The binder covers a largely helical patch on a DUF6979 family protein from Bacillales, where leucines and alanines lie among charged and polar side chains. It is an antibody Fv with a heavy chain (HC) and a light chain (LC), each numbered sequentially. Residues without a chain label belong to the target.

Target sequence: MNIYGQVTLMAVQLIETKQVSTPLDARNLAAKNIIISKSSQKKSCPKNAFLGLCEAGLVYGIPRGIYSEKNNAQKKNKEYVIKAVELLRLNLELADDKNALWAAVMNGKDMSHNSQMDVVLALWRKGRILTTV

Starting design: VH: EVQLQESGPSLVKPSQTLSLTCSVTGDSITSRYWSWIRKFPGNKLEYMGYISKNGSTVYHPSLKSRISITRDTSKNQYYLQLNSVTTEDTATYYCARQQLSYWGQGTSVTVSS VL: DIVLTQSPATLSVTPGDSVSLSCRASQSVQAFLHWYQQKSHESPRLLIKYLTLRASGIPSRFSGSGSGTDFTLSINSVETEDFGMYFCQQVIGKVRTFGGGTKLEIK

Backbone model:
């Protein structure tokens, strides 16, 4: 599990144990505790992936809402992770192949992966993604 | 290196049960999804079904009443049983690992009286 | 059931030609489409998974494209080892199906 997956799991634990009340604050505190480099702590793609999942109401214990500042990159990463969850529900074996999951999310586009699927898969493998309608 | 090898009879009589074994080396049978596929005369492929990491199974609807896929984790093997075979079940049978990136060599099975 | 229709049934080419093989789905399969090659007396070999992702060890002359219901396998400059059968497969759900195949043969 890569470092951004670890940050994501700690962030959820911090909220679950009520040490931190918002997904943003939980993610920032988790990144500070796990990641040495300050620039890596602030990497926007995995951060926006986590907050996007939370905003969509897809994470157990975290209500749907608005948790992040608005910009085009945040919007796109939220779309990617919502799509990833949908695809995982359709084909469970994607959970074993991060590159295939990203390729399926891209649906023919040639775009580099920036840890968004590490966030999704960390939560998926731990049963933390809410199965909704 | 992951390797799969099918074994079983090459000739089965109509109405009998076809039983095949897939022996797996280089990977754990409980860490992946494992499939059975067959190729009919005339080069038609049929995906028969799979067994998942936790032992649950999914079968092609046309076979659901006759097919069983099981495993033995101590032998690192998984199995195909196809009941009540007819001549229409004559095919080459393959075992394969998820996304079908690793295949066995195939075993030819003829159903004939 | 999702039906995959491959065309043409047979494609005769000279080594060095570039070719395109077609696979059409009866309903959208999104990016859940794979391509396989099967040479005589061999097991099928995965070429392309999830529309565009080349499997390990597959030469770059093979590429996948398309969307939703219409898919293409392209072979840029066919080599003599490329002759054989080509199959598409959809994997969007639990019921997985193959196309009828295209035979690539020497002219």
């Amino acid at each position: 599990m890569n470092i951004y997956g670890q940050v994501t799991l700690m962030a959820v634990q911090l909220i679950e144990t009520k040490q931190v009340s918002t997904p943003l604050d939980a993610r920032n505190l988790a990144a500070k505790n796990i990641i040495i480099s300050k620039s890596s702590q602030k990497k926007s793609c995995p951060k926006n992936a986590f907050l996007g999942l939370c905003e969509a109401g897809l994470v157990y214990g975290i209500p749907r809402g608005i948790y992040s500042e608005k910009n085009n990159a945040q919007k796109k990463n939220k779309e990617y992770v919502i799509k990833a969850v949908e695809l995982l529900r359709l084909n469970l074996e994607l959970a074993d192949d991060k590159n295939a999951l990203w390729a399926a999310v891209m649906n023919g586009k040639d775009m580099s992966h920036n840890s968004q699927m590490d966030v999704v898969l960390a939560l998926w493998r731990k049963g933390r993604i809410l199965t909704t309608v | 290196e992951v390797q799969l090898q099918e074994s079983g009879p090459s000739l089965v009589k109509p109405s009998q049960t076809l039983s095949l074994t897939c022996s797996v080396t280089g990977d754990s049978i409980t860490s992946r999804y494992w499939s059975w596929i067959r190729k009919f005369p005339g080069n038609k492929l049929e995906y028969m079904g799979y067994i998942s990491k936790n032992g649950s199974t999914v079968y092609h609807p046309s076979l659901k009443s006759r097919i069983s896929i099981t495993r033995d984790t101590s032998k690192n093997q998984y199995y195909l049983q196809l009941n009540s075979v007819t001549t229409e079940d004559t095919a080459t049978y393959y075992c394969a690992r998820q996304q079908l990136s690793y295949w066995g060599q195939g075993t030819s099975v003829t159903v004939s009286s | 059931d999702i039906v995959l229709t491959q065309s043409p049934a047979t494609l005769s080419v000279t080594p060095g030609d570039s070719v395109s093989l077609s696979c059409r789905a009866s309903q959208s399969v999104q990016a859940f489409l794979h391509w396989y090659q099967q040479k005589s007396h061999e097991s099928p070999r995965l070429l392309i998974k999830y529309l565009t992702l080349r499997a390990s060890g597959i030469p770059s002359r093979f590429s996948g494209s398309g969307s939703g219901t219409d898919f293409t396998l392209s072979i840029n400059s066919v080599e003599t080892e490329d002759f054989g059968m080509y199959f598409c497969q959809q994997v969007i759900g639990k019921v997985r199906t193959f196309g009828g195949g295209t035979k690539l043969e020497i002219k």

Nothing here is measured in a lab: the structures are predicted, and each effect is judged from the modelled interface. Each step mutates the template, meaning the best design so far, and is compared with it.

In CDR-L3, LC Ile92 rests against target Leu90, which LC Gly93 only grazes. Does LC Ile92 to Val with LC Gly93 to Leu improve recognition of the target? No, predicted recognition worsens sharply, and the template stays. No reliable complex emerges, so the cause is uncertain, though leucine may crowd a turn suited to glycine.

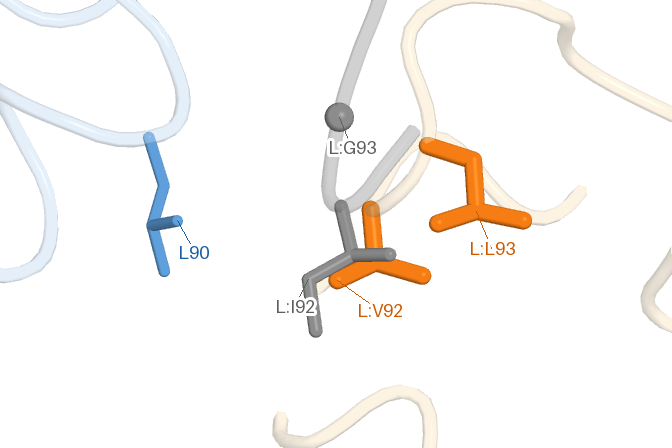
LC Ile92 to Val and LC Gly93 to Leu beside target Leu90, with old side chains gray, new ones orange and target residues blue. Throughout, dashed lines are the polar contacts of just the one model drawn; some don't hold up in repeat predictions, and the text doesn't count them.

LC Leu51 touches target Asn107, LC Ile92 meets Leu90, and LC Arg96 forms a salt bridge with Glu93. What is the net effect of LC Leu51 to Ala, LC Ile92 to Met and LC Arg96 to Met? A large predicted loss, so all are dropped. The model cannot place the binder confidently. Removing the positive partner of Glu93 is a plausible cause, but it is not tested alone.

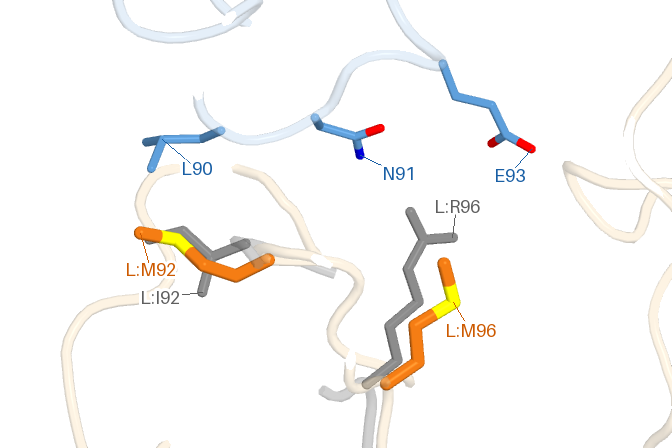
LC Arg96 to Met and LC Ile92 to Met near target Leu90, Asn91 and Glu93.

In CDR-H3, HC Gln98 leans on target Glu93, while LC Tyr50 in CDR-L2 covers Leu94 and Ala100. HC Gln98 to Ser with LC Tyr50 to Ile: keep or toss? Either, as predicted binding is about the same, so the template stands. The serine hydrogen-bonds to Glu93, and the isoleucine adds Ala103 and Ala104 to its contacts. Both seem to suit their surroundings without giving a net advantage.

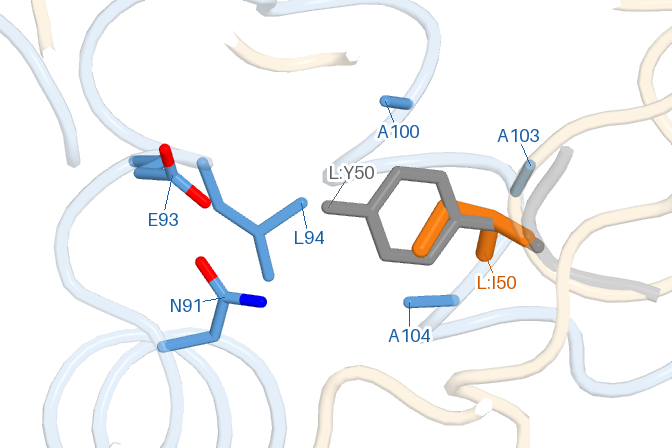
LC Tyr50 to Ile among target Leu94, Ala100, Ala103 and Ala104.

HC Gln98 touches target Glu93, LC Gln30 in CDR-L1 hydrogen-bonds to Lys83, and LC Leu53 lies over Asn99, Ala100 and Ala103. Do HC Gln98 to His, LC Gln30 to Tyr and LC Leu53 to Phe cost us anything? Yes, predicted binding falls steeply, and they are discarded. With no dependable pose, we can only suspect that the rings fit poorly.

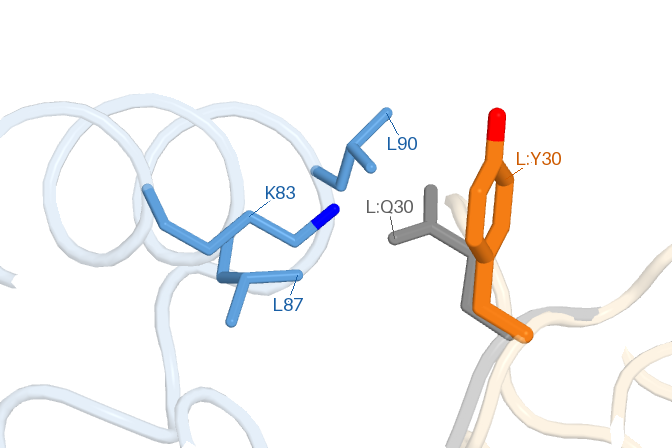
LC Gln30 to Tyr, laid onto the earlier pose, near target Lys83, Leu87 and Leu90.

LC Ala31 contacts target Ala104 and Asn107, LC Phe32 spans Leu87, Leu90, Asn91 and Leu94, and HC Gln98 meets Glu93. Do HC Gln98 to Asn, LC Ala31 to Pro and LC Phe32 to Leu leave binding intact? Yes, and they are predicted to improve it, making this the new template.

The asparagine hydrogen-bonds to Glu93, the proline sits against Leu87 and Ala104, and the leucine keeps the old ring's contacts except Leu94. LC Tyr50 gains a hydrogen bond to Asn91, LC Gln30 switches from Lys83 to Asn107, and LC Leu53 leaves Asn99. A stiffer, slimmer CDR-L1 may seat better, though the mutations share the credit.

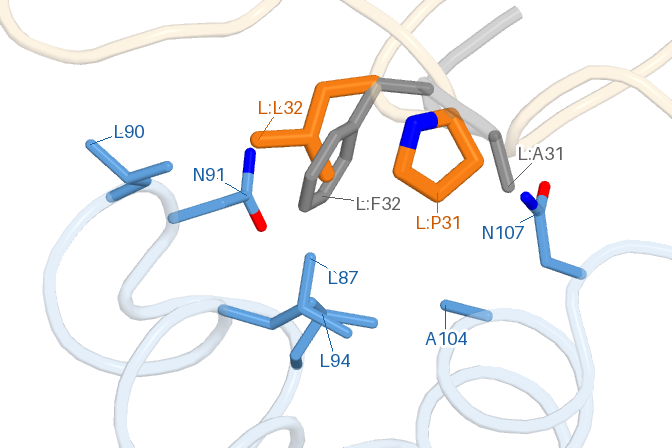
LC Phe32 to Leu and LC Ala31 to Pro with target Leu87, Leu90, Asn91, Leu94, Ala104 and Asn107.

LC Gln30 now hydrogen-bonds to target Asn107, and framework residue LC Lys49 pairs with Asp97. What would you expect from LC Gln30 to Arg and LC Lys49 to Arg? Probably nothing: predicted strength holds, and we keep the template. The arginines preserve both interactions, which may explain the tie. HC Gln99 gains a hydrogen bond to Asp97, while LC Pro31 and LC Leu32 slip off Leu87.

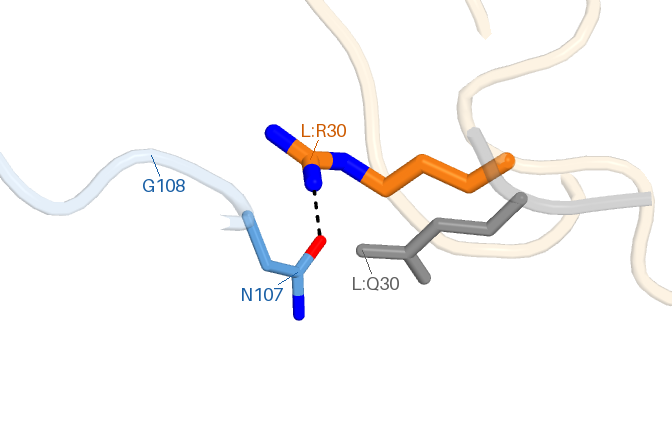
LC Gln30 to Arg beside target Asn107 and Gly108.

HC Trp34 has no lasting target contact, LC Gln30 bonds to Asn107, and LC Val91 makes a backbone hydrogen bond to Asn91. Do HC Trp34 to Tyr, LC Gln30 to Arg and LC Val91 to Thr improve recognition? No, predicted recognition is far worse, and they are set aside.

The threonine adds a hydrogen bond to Asn91, but LC Tyr50 loses its hold there. LC Arg30 touches Asn107 without bonding, and LC Ile92 meets Leu90 as LC Leu32 leaves it. Since LC Arg30 was tolerated before, the likelier causes are threonine competing for Asn91 or the tryptophan's loss unsettling CDR-H1.

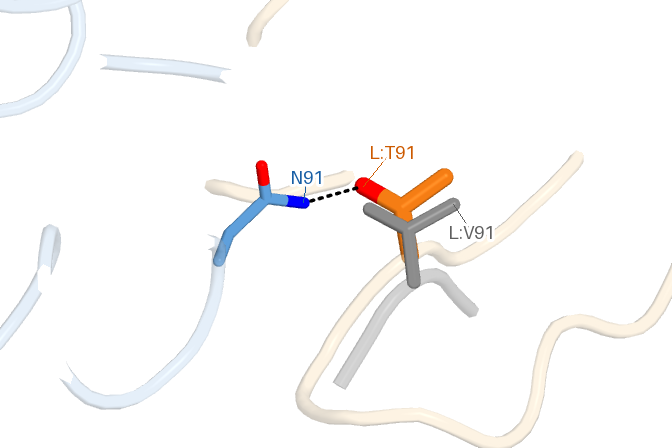
LC Val91 to Thr beside target Asn91.

HC Gln99 brushes target Glu93, Leu94 and Asp97, LC Val91 bonds to Asn91, and LC Arg96 pairs with Glu93. What is the net effect of HC Gln99 to Trp, LC Val91 to Tyr and LC Arg96 to Glu? A heavy predicted loss, leaving the template unchanged. No trustworthy pose is found. The new glutamate could repel Glu93, and the large rings may crowd the interface.

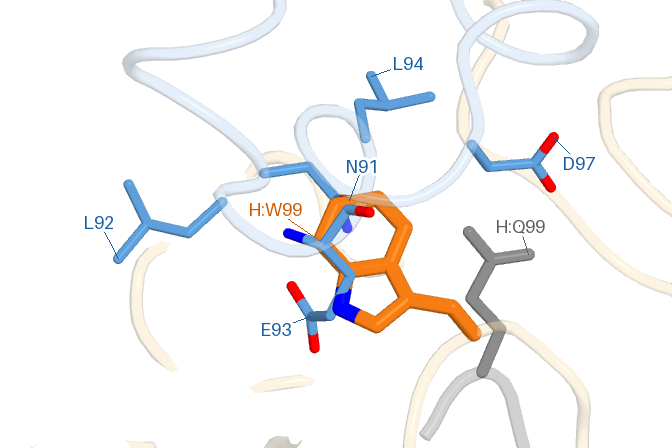
HC Gln99 to Trp, overlaid on the earlier pose, near target Asn91, Glu93, Leu94 and Asp97.

LC Gln30 bonds to target Asn107, LC Leu51 only skims it, and LC Val95 has no steady target contact. LC Gln30 to Glu, LC Leu51 to Ala and LC Val95 to Asn: keep or toss? Keep; predicted binding improves, and this becomes the template. The contacts are essentially unchanged and do not explain the gain. Alanine at LC 51 is evidently acceptable here, so it seems an unlikely cause of the earlier loss.

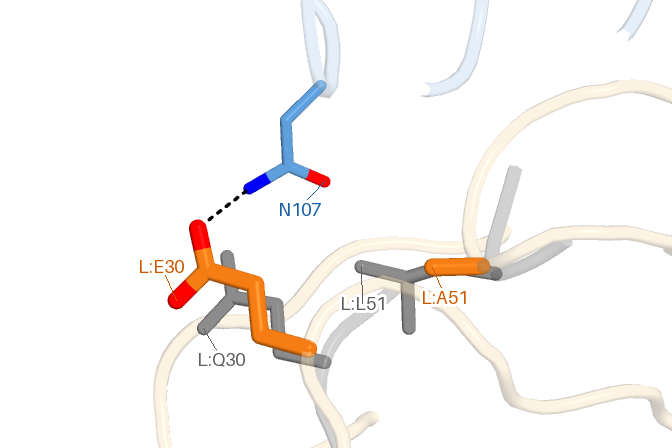
LC Gln30 to Glu and LC Leu51 to Ala near target Asn107.

HC Leu100 makes no regular contact with the target, and LC Ile92 now just grazes Leu90. Do HC Leu100 to Ser and LC Ile92 to Arg cost us anything? No, predicted binding gains, and both join the template.

The arginine lies against Leu90, probably using its long hydrocarbon stem, while the serine makes no steady contact. HC Gln99 settles against Glu93. LC Glu30 trades Asn107 for a salt bridge with Lys83, though it also nears the like-charged Glu86, and LC Tyr50 packs less against Asn91. A subtle reseating may underlie the gain, which neither mutation can claim alone.

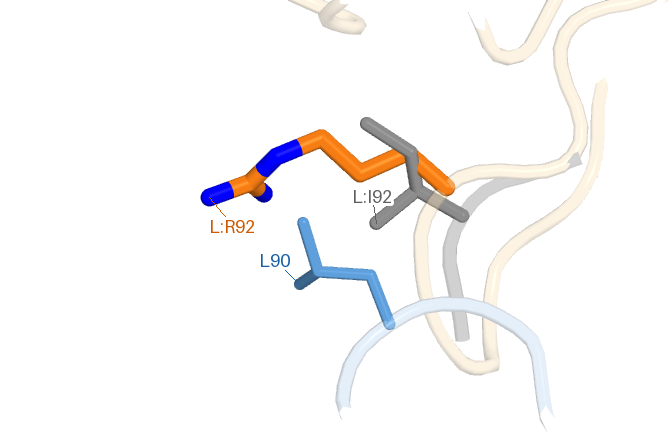
LC Ile92 to Arg beside target Leu90.

LC Glu30 pairs with target Lys83 and touches Leu87, LC Leu53 covers Ala100 and Ala103, and LC Gly93 hydrogen-bonds to Leu90, backbone to backbone. Do LC Glu30 to Met, LC Leu53 to Val and LC Gly93 to Asn leave binding intact? No, they impair predicted binding and are dropped. The methionine touches Glu86 and Leu87 without a salt bridge, the shorter valine hardly reaches the alanines, and the asparagine loses the backbone bond. Any of these could contribute.

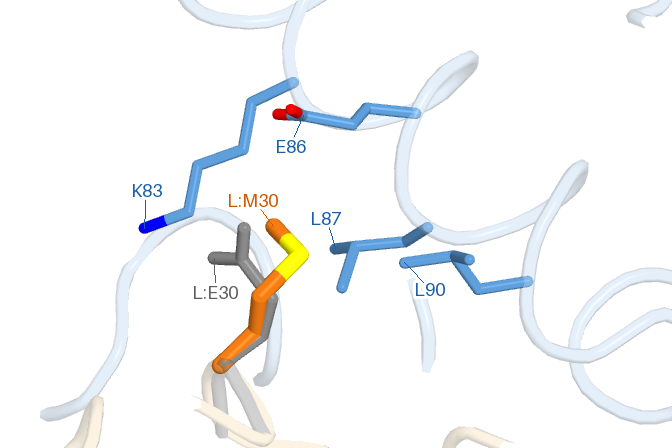
LC Glu30 to Met near target Lys83, Glu86, Leu87 and Leu90.

LC Pro31 rests on target Leu87 and Ala104, LC Leu32 on Leu87, Leu90 and Asn91, and LC Gly93 bonds to Leu90. What would you expect from LC Pro31 to Ile, LC Leu32 to Phe and LC Gly93 to Ser? Much weaker predicted binding, so the template stays. The binder's placement becomes uncertain. The starting design accommodated this phenylalanine, so the bulkier isoleucine beside it or the lost glycine may matter more.

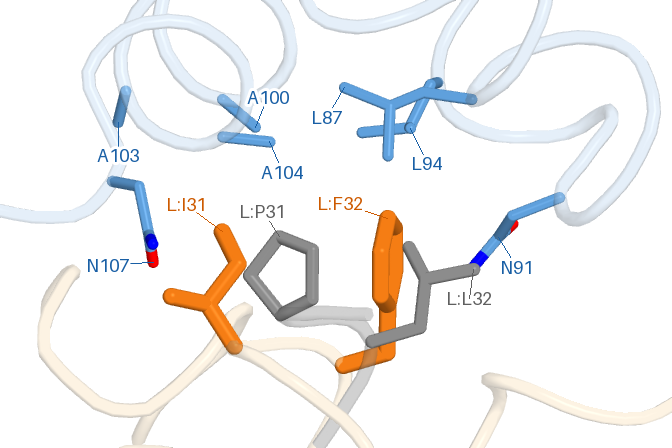
LC Leu32 to Phe and LC Pro31 to Ile near target Leu87, Asn91, Leu94 and Ala104.

In CDR-H2, HC Lys53 forms a salt bridge with target Asp96, while HC Asn98 hydrogen-bonds to Glu93. Do HC Lys53 to Pro and HC Asn98 to His improve recognition? No, predicted recognition worsens, and neither is kept. The histidine preserves the bond to Glu93, but the proline has no steady contact, pointing to the lost salt bridge as the likelier cause.

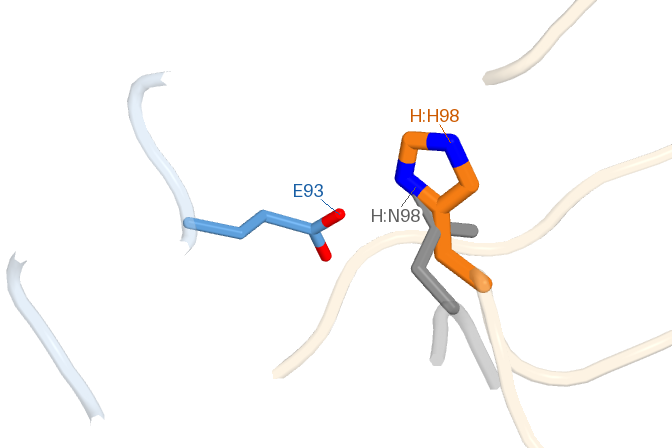
HC Asn98 to His beside target Glu93.

LC Leu32 meets target Leu87, Leu90 and Asn91, LC Lys49 pairs with Asp97, and LC Leu53 covers Ala100 and Ala103. What is the net effect of LC Leu32 to Val, LC Lys49 to Arg and LC Leu53 to Gln? A large predicted loss, and the template stands. No convincing complex forms in the model. LC Arg49 was tolerated earlier, so suspicion falls on shortening one leucine and making the other polar.

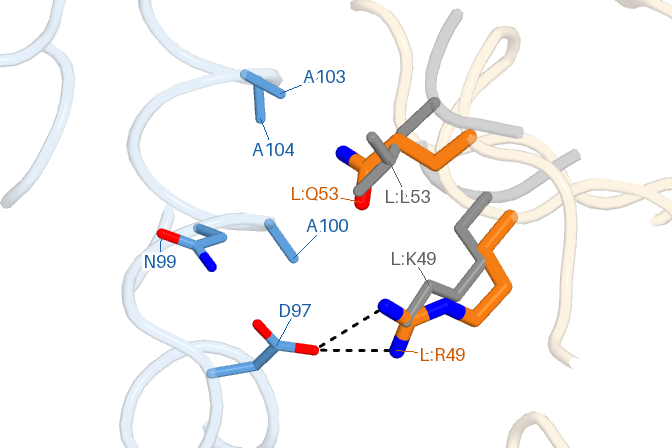
LC Leu53 to Gln and LC Lys49 to Arg near target Asp97, Asn99, Ala100 and Ala103.

HC Lys53 pairs with target Asp96, HC Asn98 bonds to Glu93, and LC Gly93 to Leu90. HC Lys53 to His, HC Asn98 to Lys and LC Gly93 to Met: keep or toss? Toss; predicted binding worsens greatly, with no reliable pose. The new lysine offers Glu93 an opposite charge but may be too long, and the other mutations put a salt bridge and a backbone bond at risk.

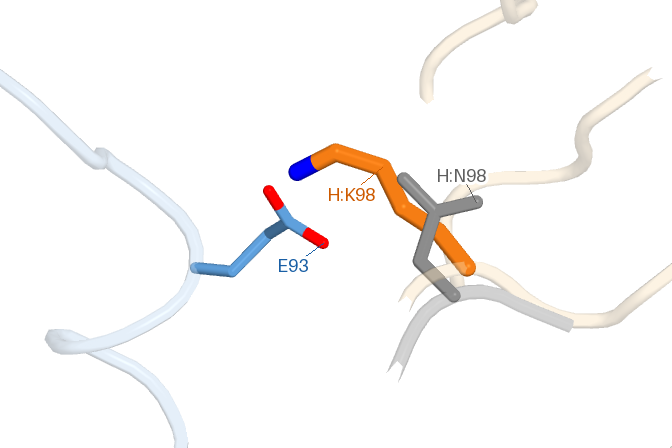
HC Asn98 to Lys, placed on the earlier pose, beside target Glu93.

HC Ser52 has no steady target contact, HC Gln99 hydrogen-bonds to Glu93, and LC Glu30 engages Lys83 and Leu87 near Glu86. Do HC Ser52 to Asp, HC Gln99 to Asn and LC Glu30 to Gly cost us anything? No, predicted binding holds about level, and the template is retained. The asparagine keeps the Glu93 bond, neither the aspartate nor the glycine engages the target, and LC Tyr50 loses its bond to Asn91. The Lys83 salt bridge seems dispensable, perhaps because repulsion from Glu86 offsets it.

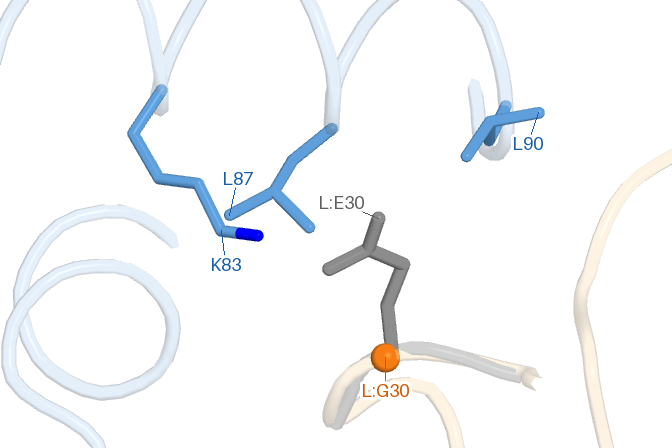
LC Glu30 to Gly near target Lys83, Leu87 and Leu90.

The best design is therefore the template completed by HC Leu100 to Ser and LC Ile92 to Arg. It also carries HC Gln98 to Asn, LC Gln30 to Glu, LC Ala31 to Pro, LC Phe32 to Leu, LC Leu51 to Ala and LC Val95 to Asn. It is predicted to bind far better than the start, with a confidently modelled interface.

Final design: VH: EVQLQESGPSLVKPSQTLSLTCSVTGDSITSRYWSWIRKFPGNKLEYMGYISKNGSTVYHPSLKSRISITRDTSKNQYYLQLNSVTTEDTATYYCARNQSSYWGQGTSVTVSS VL: DIVLTQSPATLSVTPGDSVSLSCRASQSVEPLLHWYQQKSHESPRLLIKYATLRASGIPSRFSGSGSGTDFTLSINSVETEDFGMYFCQQVRGKNRTFGGGTKLEIK

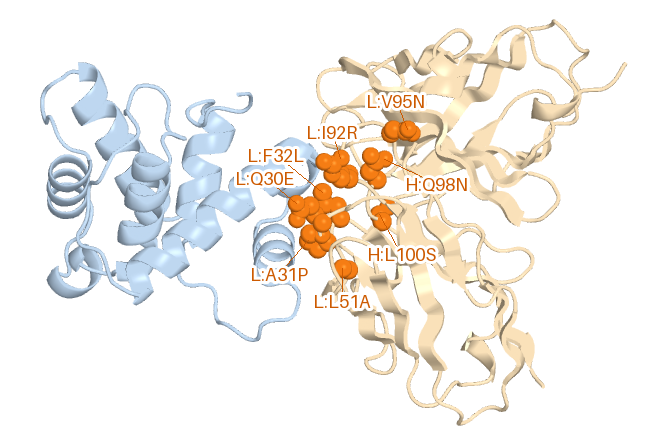
The whole final complex, with the target pale blue, the binder pale orange and side chains that differ from the start as orange spheres.

Because mutations come in groups, the advice for each position is an inference. The predictions favor positive partners for the target's acidic residues: LC Arg96 for Glu93, HC Lys53 for Asp96, and lysine or arginine at LC 49 for Asp97. Glu93 also takes packing from HC Tyr33 and hydrogen bonds from modest polar side chains at HC 98 and 99.

On the hydrophobic surface, they favor LC Pro31 and LC Leu32 against Leu87, LC Arg92 along Leu90, tyrosine or isoleucine at LC 50 over Leu94, and LC Leu53 over Ala100 and Ala103. LC Val91 and LC Gly93 supply backbone bonds to Asn91 and Leu90, while LC 30 is comparatively forgiving. The predictions argue against removing those positive charges, replacing LC Val91, LC Gly93 or LC Leu53, or adding several bulky rings at once.